How does a binder grip the side of a beta sheet when much of what it offers is short side chains? That is the problem posed by this site on a Big-1 domain-containing protein from Bacillaceae, where threonines mingle with valines, a methionine and a leucine, and a loop adds an acidic aspartate. All the structures and binding effects here are computed, and none has been measured.

Here is the target: MGVKNFQISLSATQVDCQPFTLHGVFTENGVGVPGVTIMLTITAPATVSPALVTTGAGGTFSATVSGTPPGQPVTITATSVAVDGIPSVSTSHTFTCSL

And here is the starting design, a helical minibinder of 94 residues: NLKKLLKSNRRKMSKSDSKTLKNALRRIRRIRRRKRKEIKKYKGSEKELKKIRKSFENLIDTLRMFMDFFDDIDKKFFNKLIKETEEDIKLVDQ

This is the structural model for those sequences.
């Protein structure tokens, strides 16, 4: 295996535009990597808090998304920082909530 | 593209963000110290020195990303750390 595949996976389920927990996982070849710093951005006026997180056991991280306006597309972007031989990667998830 | 995304989403650090950033900075400084020692260890190995140079370049990129994202960051401290890391690259290139 000469190529390392680094990936951020996001999971988000929202009902009725209420605040919810965004979950994510940072993996190397499908195995979670702890200690990776992740930056989170989201389409205004929605907010995500915290905006900077560190992956834990299993490569997992989470944050709270609030203020998603009904009927408006919202994009969450997660970006890992490059450190210690781990490249920066980004992934986005776009969704629209309804009342 | 990433620089634009971070700048358009600039924010003040929350208490949690500040704590996470401080921990990330400690890790960055630890990596720098280790890589500086490796310069002497791998003297004469072009392949290994290229890896060390890339590691310093990645640290600089990461520091600039933090500066682009947070509008209340200590710019003097981050710029000093970037400058020191640029000097480390000069040592690799000797």
């Amino acid at each position: 295996m000469g190529v390392k595949n680094f990936q951020i996976s996001l999971s988000a389920t929202q009902v009725d535009c209420q605040p919810f927990t965004l979950h994510g996982v940072f993996t190397e070849n499908g195995v979670g990597v702890p200690g990776v710093t992740i930056m989170l951005t989201i389409t205004a006026p929605a907010t995500v808090s915290p905006a900077l997180v560190t992956t834990g056991a299993g490569g997992t991280f989470s944050a709270t998304v609030s203020g998603t306006p009904p009927g408006q597309p919202v994009t969450i972007t997660a970006t890992s920082v490059a450190v210690d031989g781990i490249p920066s990667v980004s992934t986005s998830h776009t969704f629209t909530c309804s009342l | 593209n990433l620089k634009k995304l971070l700048k358009s989403n600039r924010r003040k650090m929350s208490k949690s963000d500040s704590k996470t950033l401080k921990n990330a900075l400690r890790r960055i400084r630890r990596i720098r110290r280790r890589k500086r020692k490796e310069i002497k260890k791998y003297k004469g190995s072009e392949k290994e020195l290229k890896k060390i140079r890339k590691s310093f370049e990645n640290l600089i990129d990461t520091l600039r990303m933090f500066m682009d994202f947070f509008d209340d960051i200590d710019k003097k401290f981050f710029n000093k750390l970037i400058k020191e890391t640029e000097e480390d690259i000069k040592l690799v290139d000797q």

The binder's first helix lies against target M39, T41, T77 and T79. Its second runs from target A51 and L52 to D84, and its third covers target M39, L52 and V81.

We begin with L to Q at position 2, N to V at 58, T to A at 62 and F to E at 70. This mutant is expected to be a far weaker binder and cannot be placed reliably. The original residues touch target T79, A82, V81 and L52. A charge beside that leucine could be costly, but we cannot separate the substitutions.

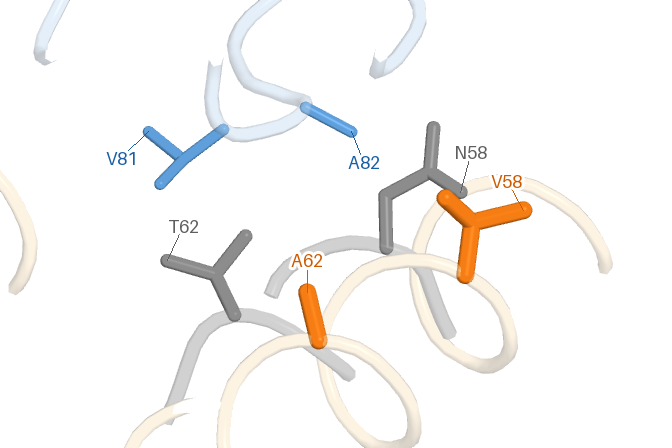
N to V at 58 and T to A at 62, overlaid on the earlier pose near target V81 and A82, with old side chains gray, new ones orange and target residues blue. Only one of the repeated predictions is pictured each time, with dashes for its possible hydrogen bonds; only those that persist from model to model count as bonds in the text.

Now take T to A at position 62 alone. It is expected to help. In the third helix, threonine rests on target V81 and hydrogen bonds to the A82 backbone, whereas alanine only grazes them. Meanwhile binder K35 gains a salt bridge to target D84, and binder L21 leaves target L52. Perhaps the smaller, helix-friendly residue lets the binder settle differently. This becomes the working design.

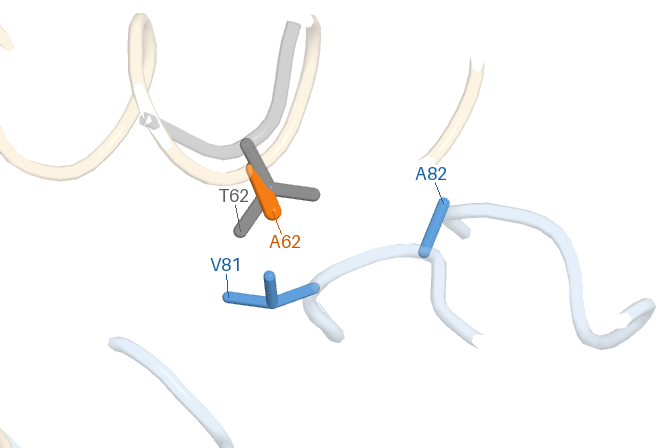
T to A at 62, beside target V81 and A82.

Onto that go L to F at position 2, L to Q at 5, R to N at 27 and F to P at 66, which are predicted to diminish binding sharply. Binder F2 and Q5 make new contacts, but P66 gives up nearly all the ring's packing against target T37, M39, L52 and V81. Proline may also distort the third helix.

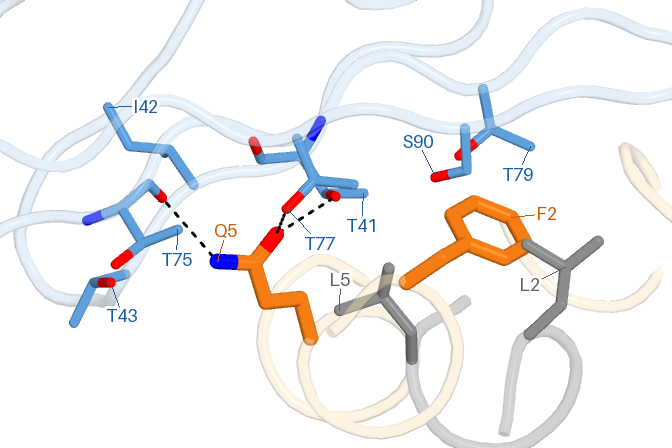
L to Q at 5 and L to F at 2, near target T41, T77 and T79.

Next come S to A at position 16, A to F at 24, L to I at 59 and F to M at 69. The combination is predicted to boost binding. In the second helix, A16 settles against target P50, and F24 spans target T37, V81 and V83, where alanine hardly reached. Binder M69 trades target T41 for L52 while keeping M39 and A51. Position 59 makes no lasting contact, and binder K35 loses its salt bridge. Broader nonpolar coverage is a plausible explanation, though no substitution is isolated. All four enter the working design.

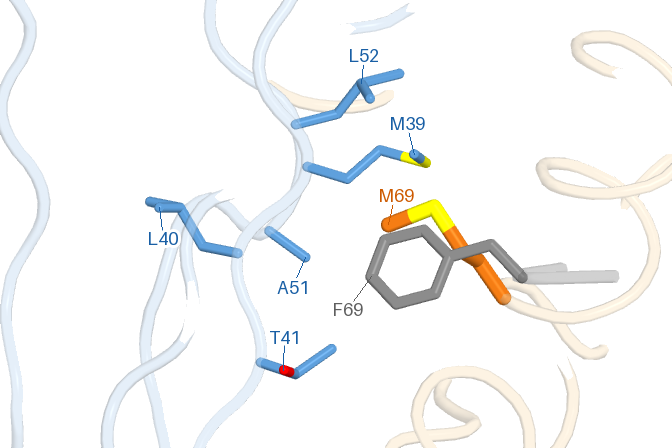
F to M at 69, among target M39, T41, A51 and L52.

With L to R at position 5, R to K at 11, R to K at 34 and A to L at 62, we expect a much weaker binder. Binder L62 reaches target V81, but the first helix loses much of its packing. The lysines preserve charge yet lose the hydrogen bond to the target V48 backbone and the salt bridge to D84, possibly for lack of arginine's reach.

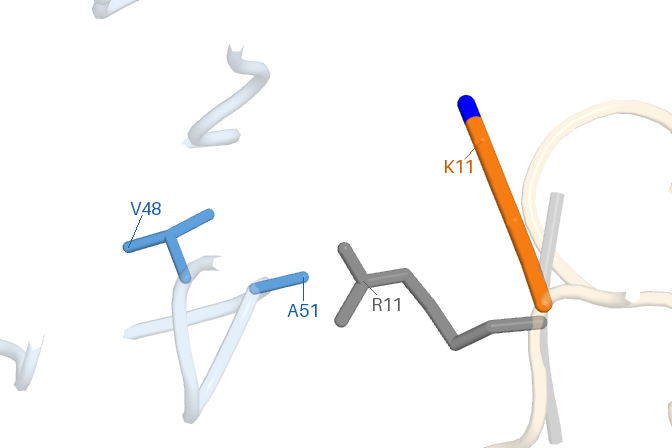
R to K at 11, near target V48 and A51.

What about F to L at position 70? It is expected to hurt badly. This loop phenylalanine lies against target A51 and L52, while leucine holds neither, and binder L2 and L5 lose their packing too. The ring may help seat the whole binder.

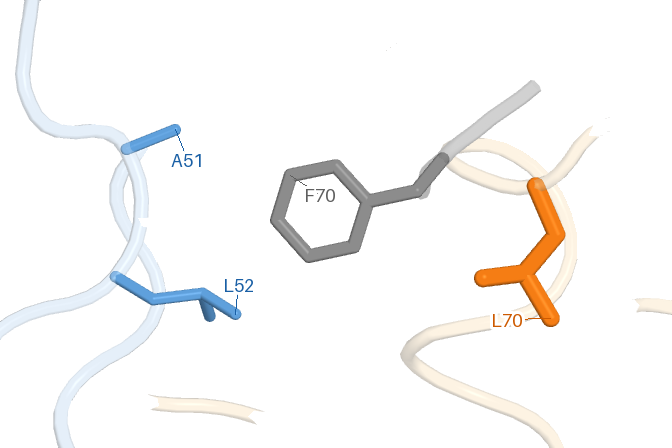
F to L at 70, beside target A51 and L52.

Combining L to M at position 6, R to K at 11, R to Q at 34 and F to L at 66 is predicted to diminish binding. The first three let go of target M39, V48 and D84, respectively, and neutral glutamine cannot form a salt bridge. Binder L66 keeps target M39 and L52 but falls short of V81.

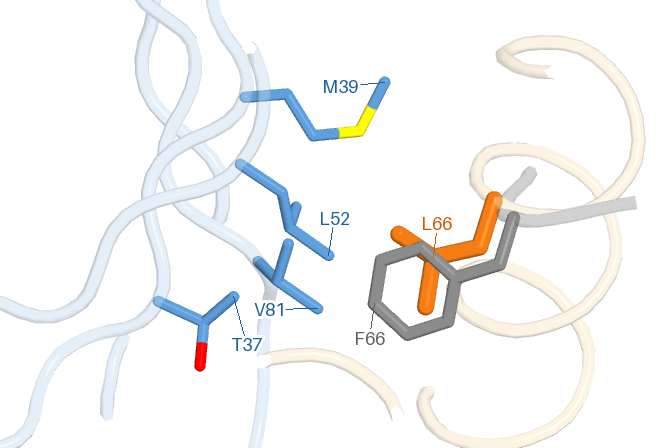
F to L at 66, among target T37, M39, L52 and V81.

A to M at position 16 gives what is expected to be a far weaker binder, with no dependable placement on the target. Alanine sits against target P50, and serine is also accommodated, so methionine may simply be too large.

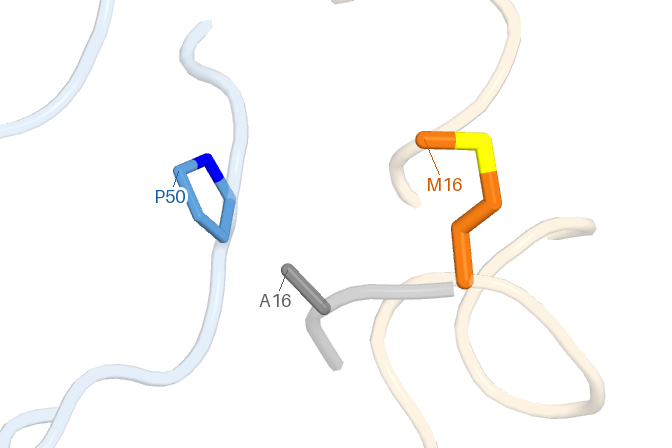
A to M at 16, overlaid on the earlier pose beside target P50.

Consider L to A at position 21, R to Q at 27, I to F at 31 and F to Q at 66. Together they are expected to hurt considerably. Binder F31 adds contact with target V83, but binder A21 scarcely reaches target L52. Position 27 keeps its hydrogen bond to target G35 without the D84 salt bridge, and position 66 releases target M39 and V81, nonpolar partners that probably suit glutamine poorly.

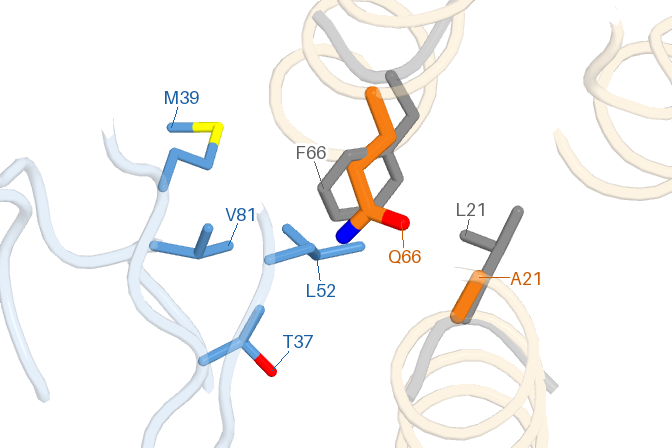
F to Q at 66 and L to A at 21, near target M39, L52 and V81.

Another mutant carries L to H at position 2, D to F at 17, L to F at 21 and F to L at 24. Predicted binding is greatly diminished. Binder D17 hydrogen bonds to the backbone of target A51 and L52, which a phenyl ring cannot do. Binder F21 only brushes target L52, position 24 loses target V83, and the first helix loosens.

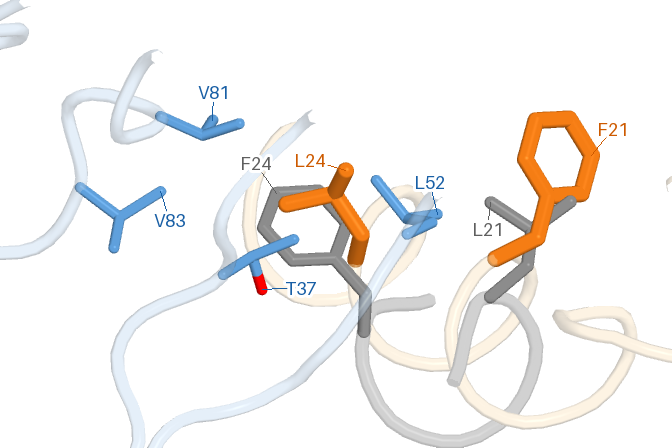
F to L at 24 and L to F at 21, near target T37, L52, V81 and V83.

N to D at position 58 is expected to make little difference. Both similarly shaped residues rest against target A82, so the charge seems unimportant here. The working design keeps asparagine.

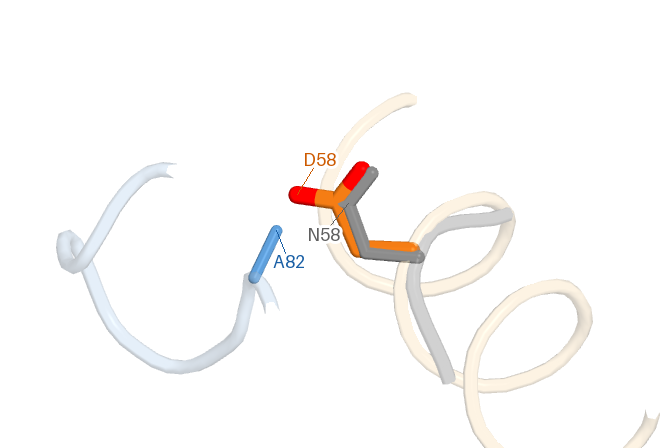
N to D at 58, beside target A82.

For S to K at position 18, predicted binding stays about level. Neither residue at this second-helix position steadily touches the target, and serine stays.

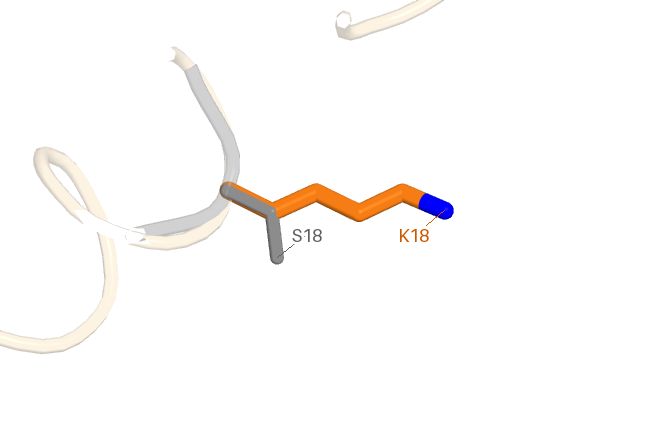
S to K at 18, with no target residue close enough to draw.

K to V at position 75 is expected neither to help nor to hurt. This fourth-helix position is off the interface either way, and the substitution is left behind.

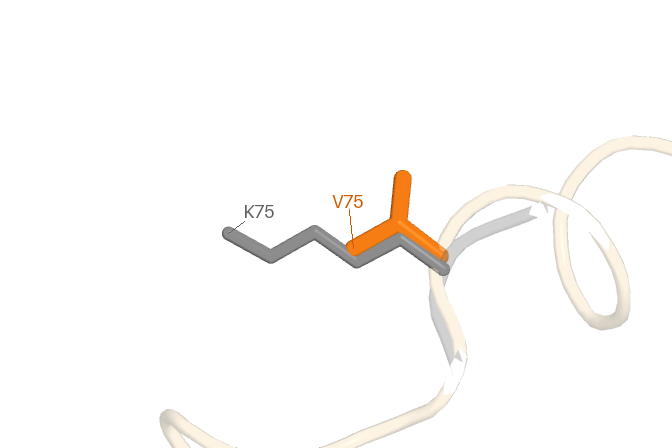
K to V at 75, with no target residue nearby.

Now try L to M at position 2, L to T at 5, F to L at 24 and R to E at 27. We expect a weaker binder. Binder M2 and T5 merely skim the sheet, and L24 retains only target T37. Position 27 loses its bonds to target G35 and D84, and glutamate may repel that aspartate.

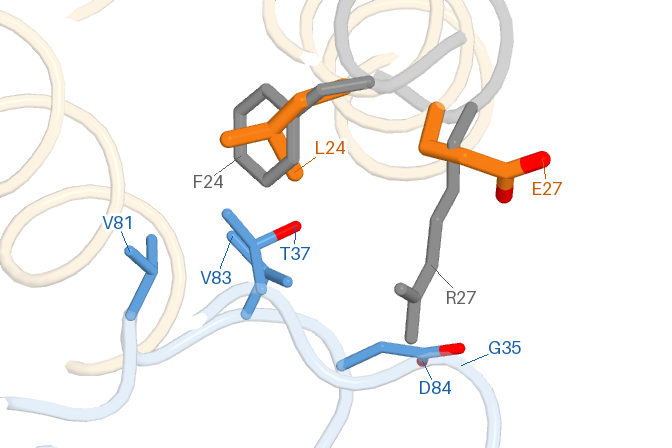
F to L at 24 and R to E at 27, near target G35, T37, V81, V83 and D84.

Together, L to Y at position 6, S to F at 14, F to Y at 24 and R to K at 34 are expected to hurt severely. Binder F14 picks up target S49, but positions 6 and 34 lose target M39 and D84. Binder Y24 keeps only target V81, perhaps because its hydroxyl fits poorly on this patch.

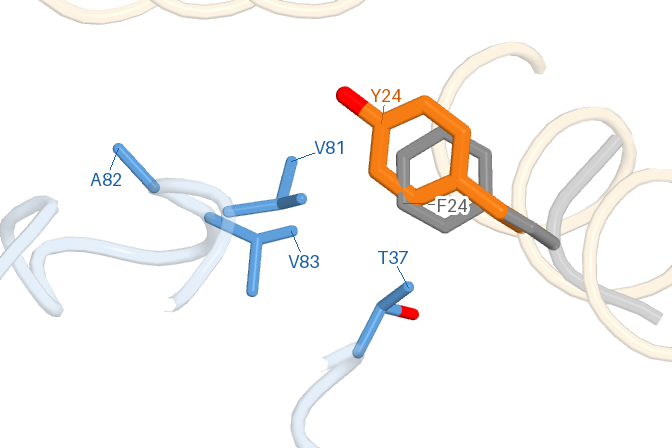
F to Y at 24, among target T37, V81, A82 and V83.

The mutant with F to G at position 24, I to M at 28, M to F at 65 and M to R at 69 is expected to be a much weaker binder. Its placement is uncertain, so we reason from the old contacts. Glycine removes the ring covering target T37, V81 and V83, while arginine brings charge toward target M39 and L52. Either could contribute.

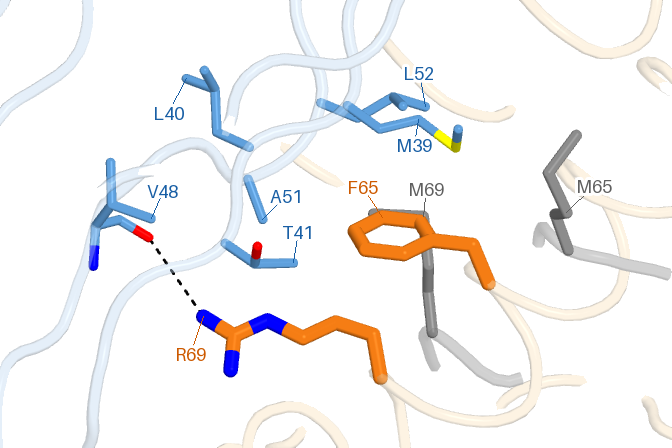
M to R at 69 and M to F at 65, overlaid on the earlier pose near target M39, T41, A51 and L52.

F to Y at position 70 leaves predicted binding roughly unchanged. Tyrosine only grazes target L52 and gives up A51, so the contacts do not explain the tolerance. Set beside leucine, it suggests that an aromatic ring matters. Phenylalanine stays.

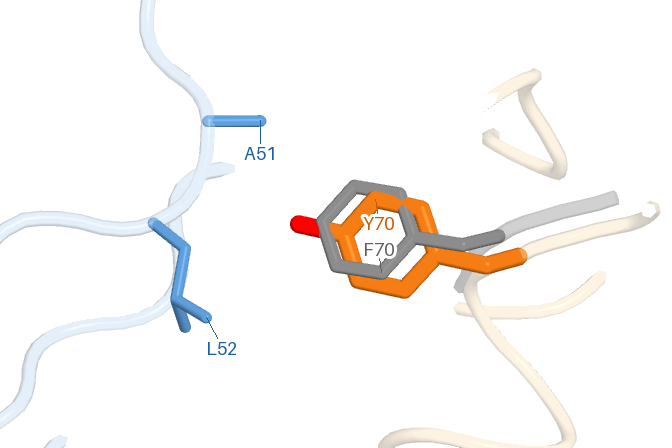
F to Y at 70, beside target A51 and L52.

K to E at position 76 is expected to have little effect. Neither charge engages the target from this spot in the fourth helix, and lysine remains.

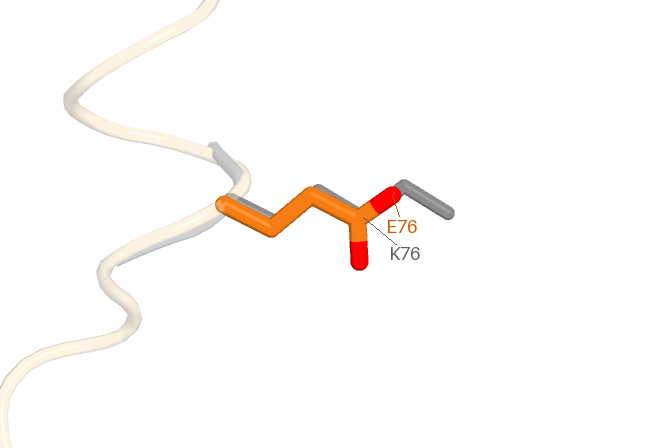
K to E at 76, with no target residue in range.

The best design, expected to be a stronger binder than the start, therefore carries S to A at 16, A to F at 24, L to I at 59, T to A at 62 and F to M at 69.

Here is its sequence: NLKKLLKSNRRKMSKADSKTLKNFLRRIRRIRRRKRKEIKKYKGSEKELKKIRKSFENIIDALRMFMDMFDDIDKKFFNKLIKETEEDIKLVDQ

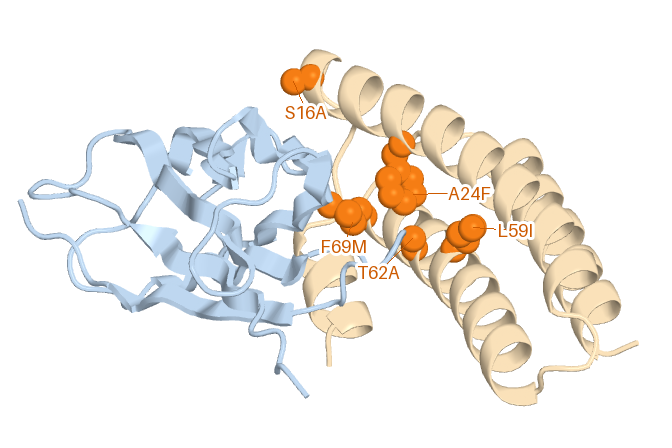
The final complex, with the target pale blue, the binder pale orange and the substituted side chains as orange spheres.

So what does this target want? The predictions favor nonpolar cover over target M39, L52 and V81, supplied by binder F24, F66 and M69, with an aromatic ring at 70 and leucines at 2, 5 and 6 along the sheet. They favor small residues at binder positions 16 and 62. Around that core, they favor binder R11 and D17 bonding to the target's backbone, and arginines at 27 and 34 pairing with target D84.

They argue against bulk at 16, leucine at 70, proline or polar residues in the nonpolar patch, and replacing those arginines, even with lysine. The evidence is most direct at positions 16, 62 and 70, where single substitutions isolate the effect, while the other preferences are inferred from combined substitutions and their modelled contacts.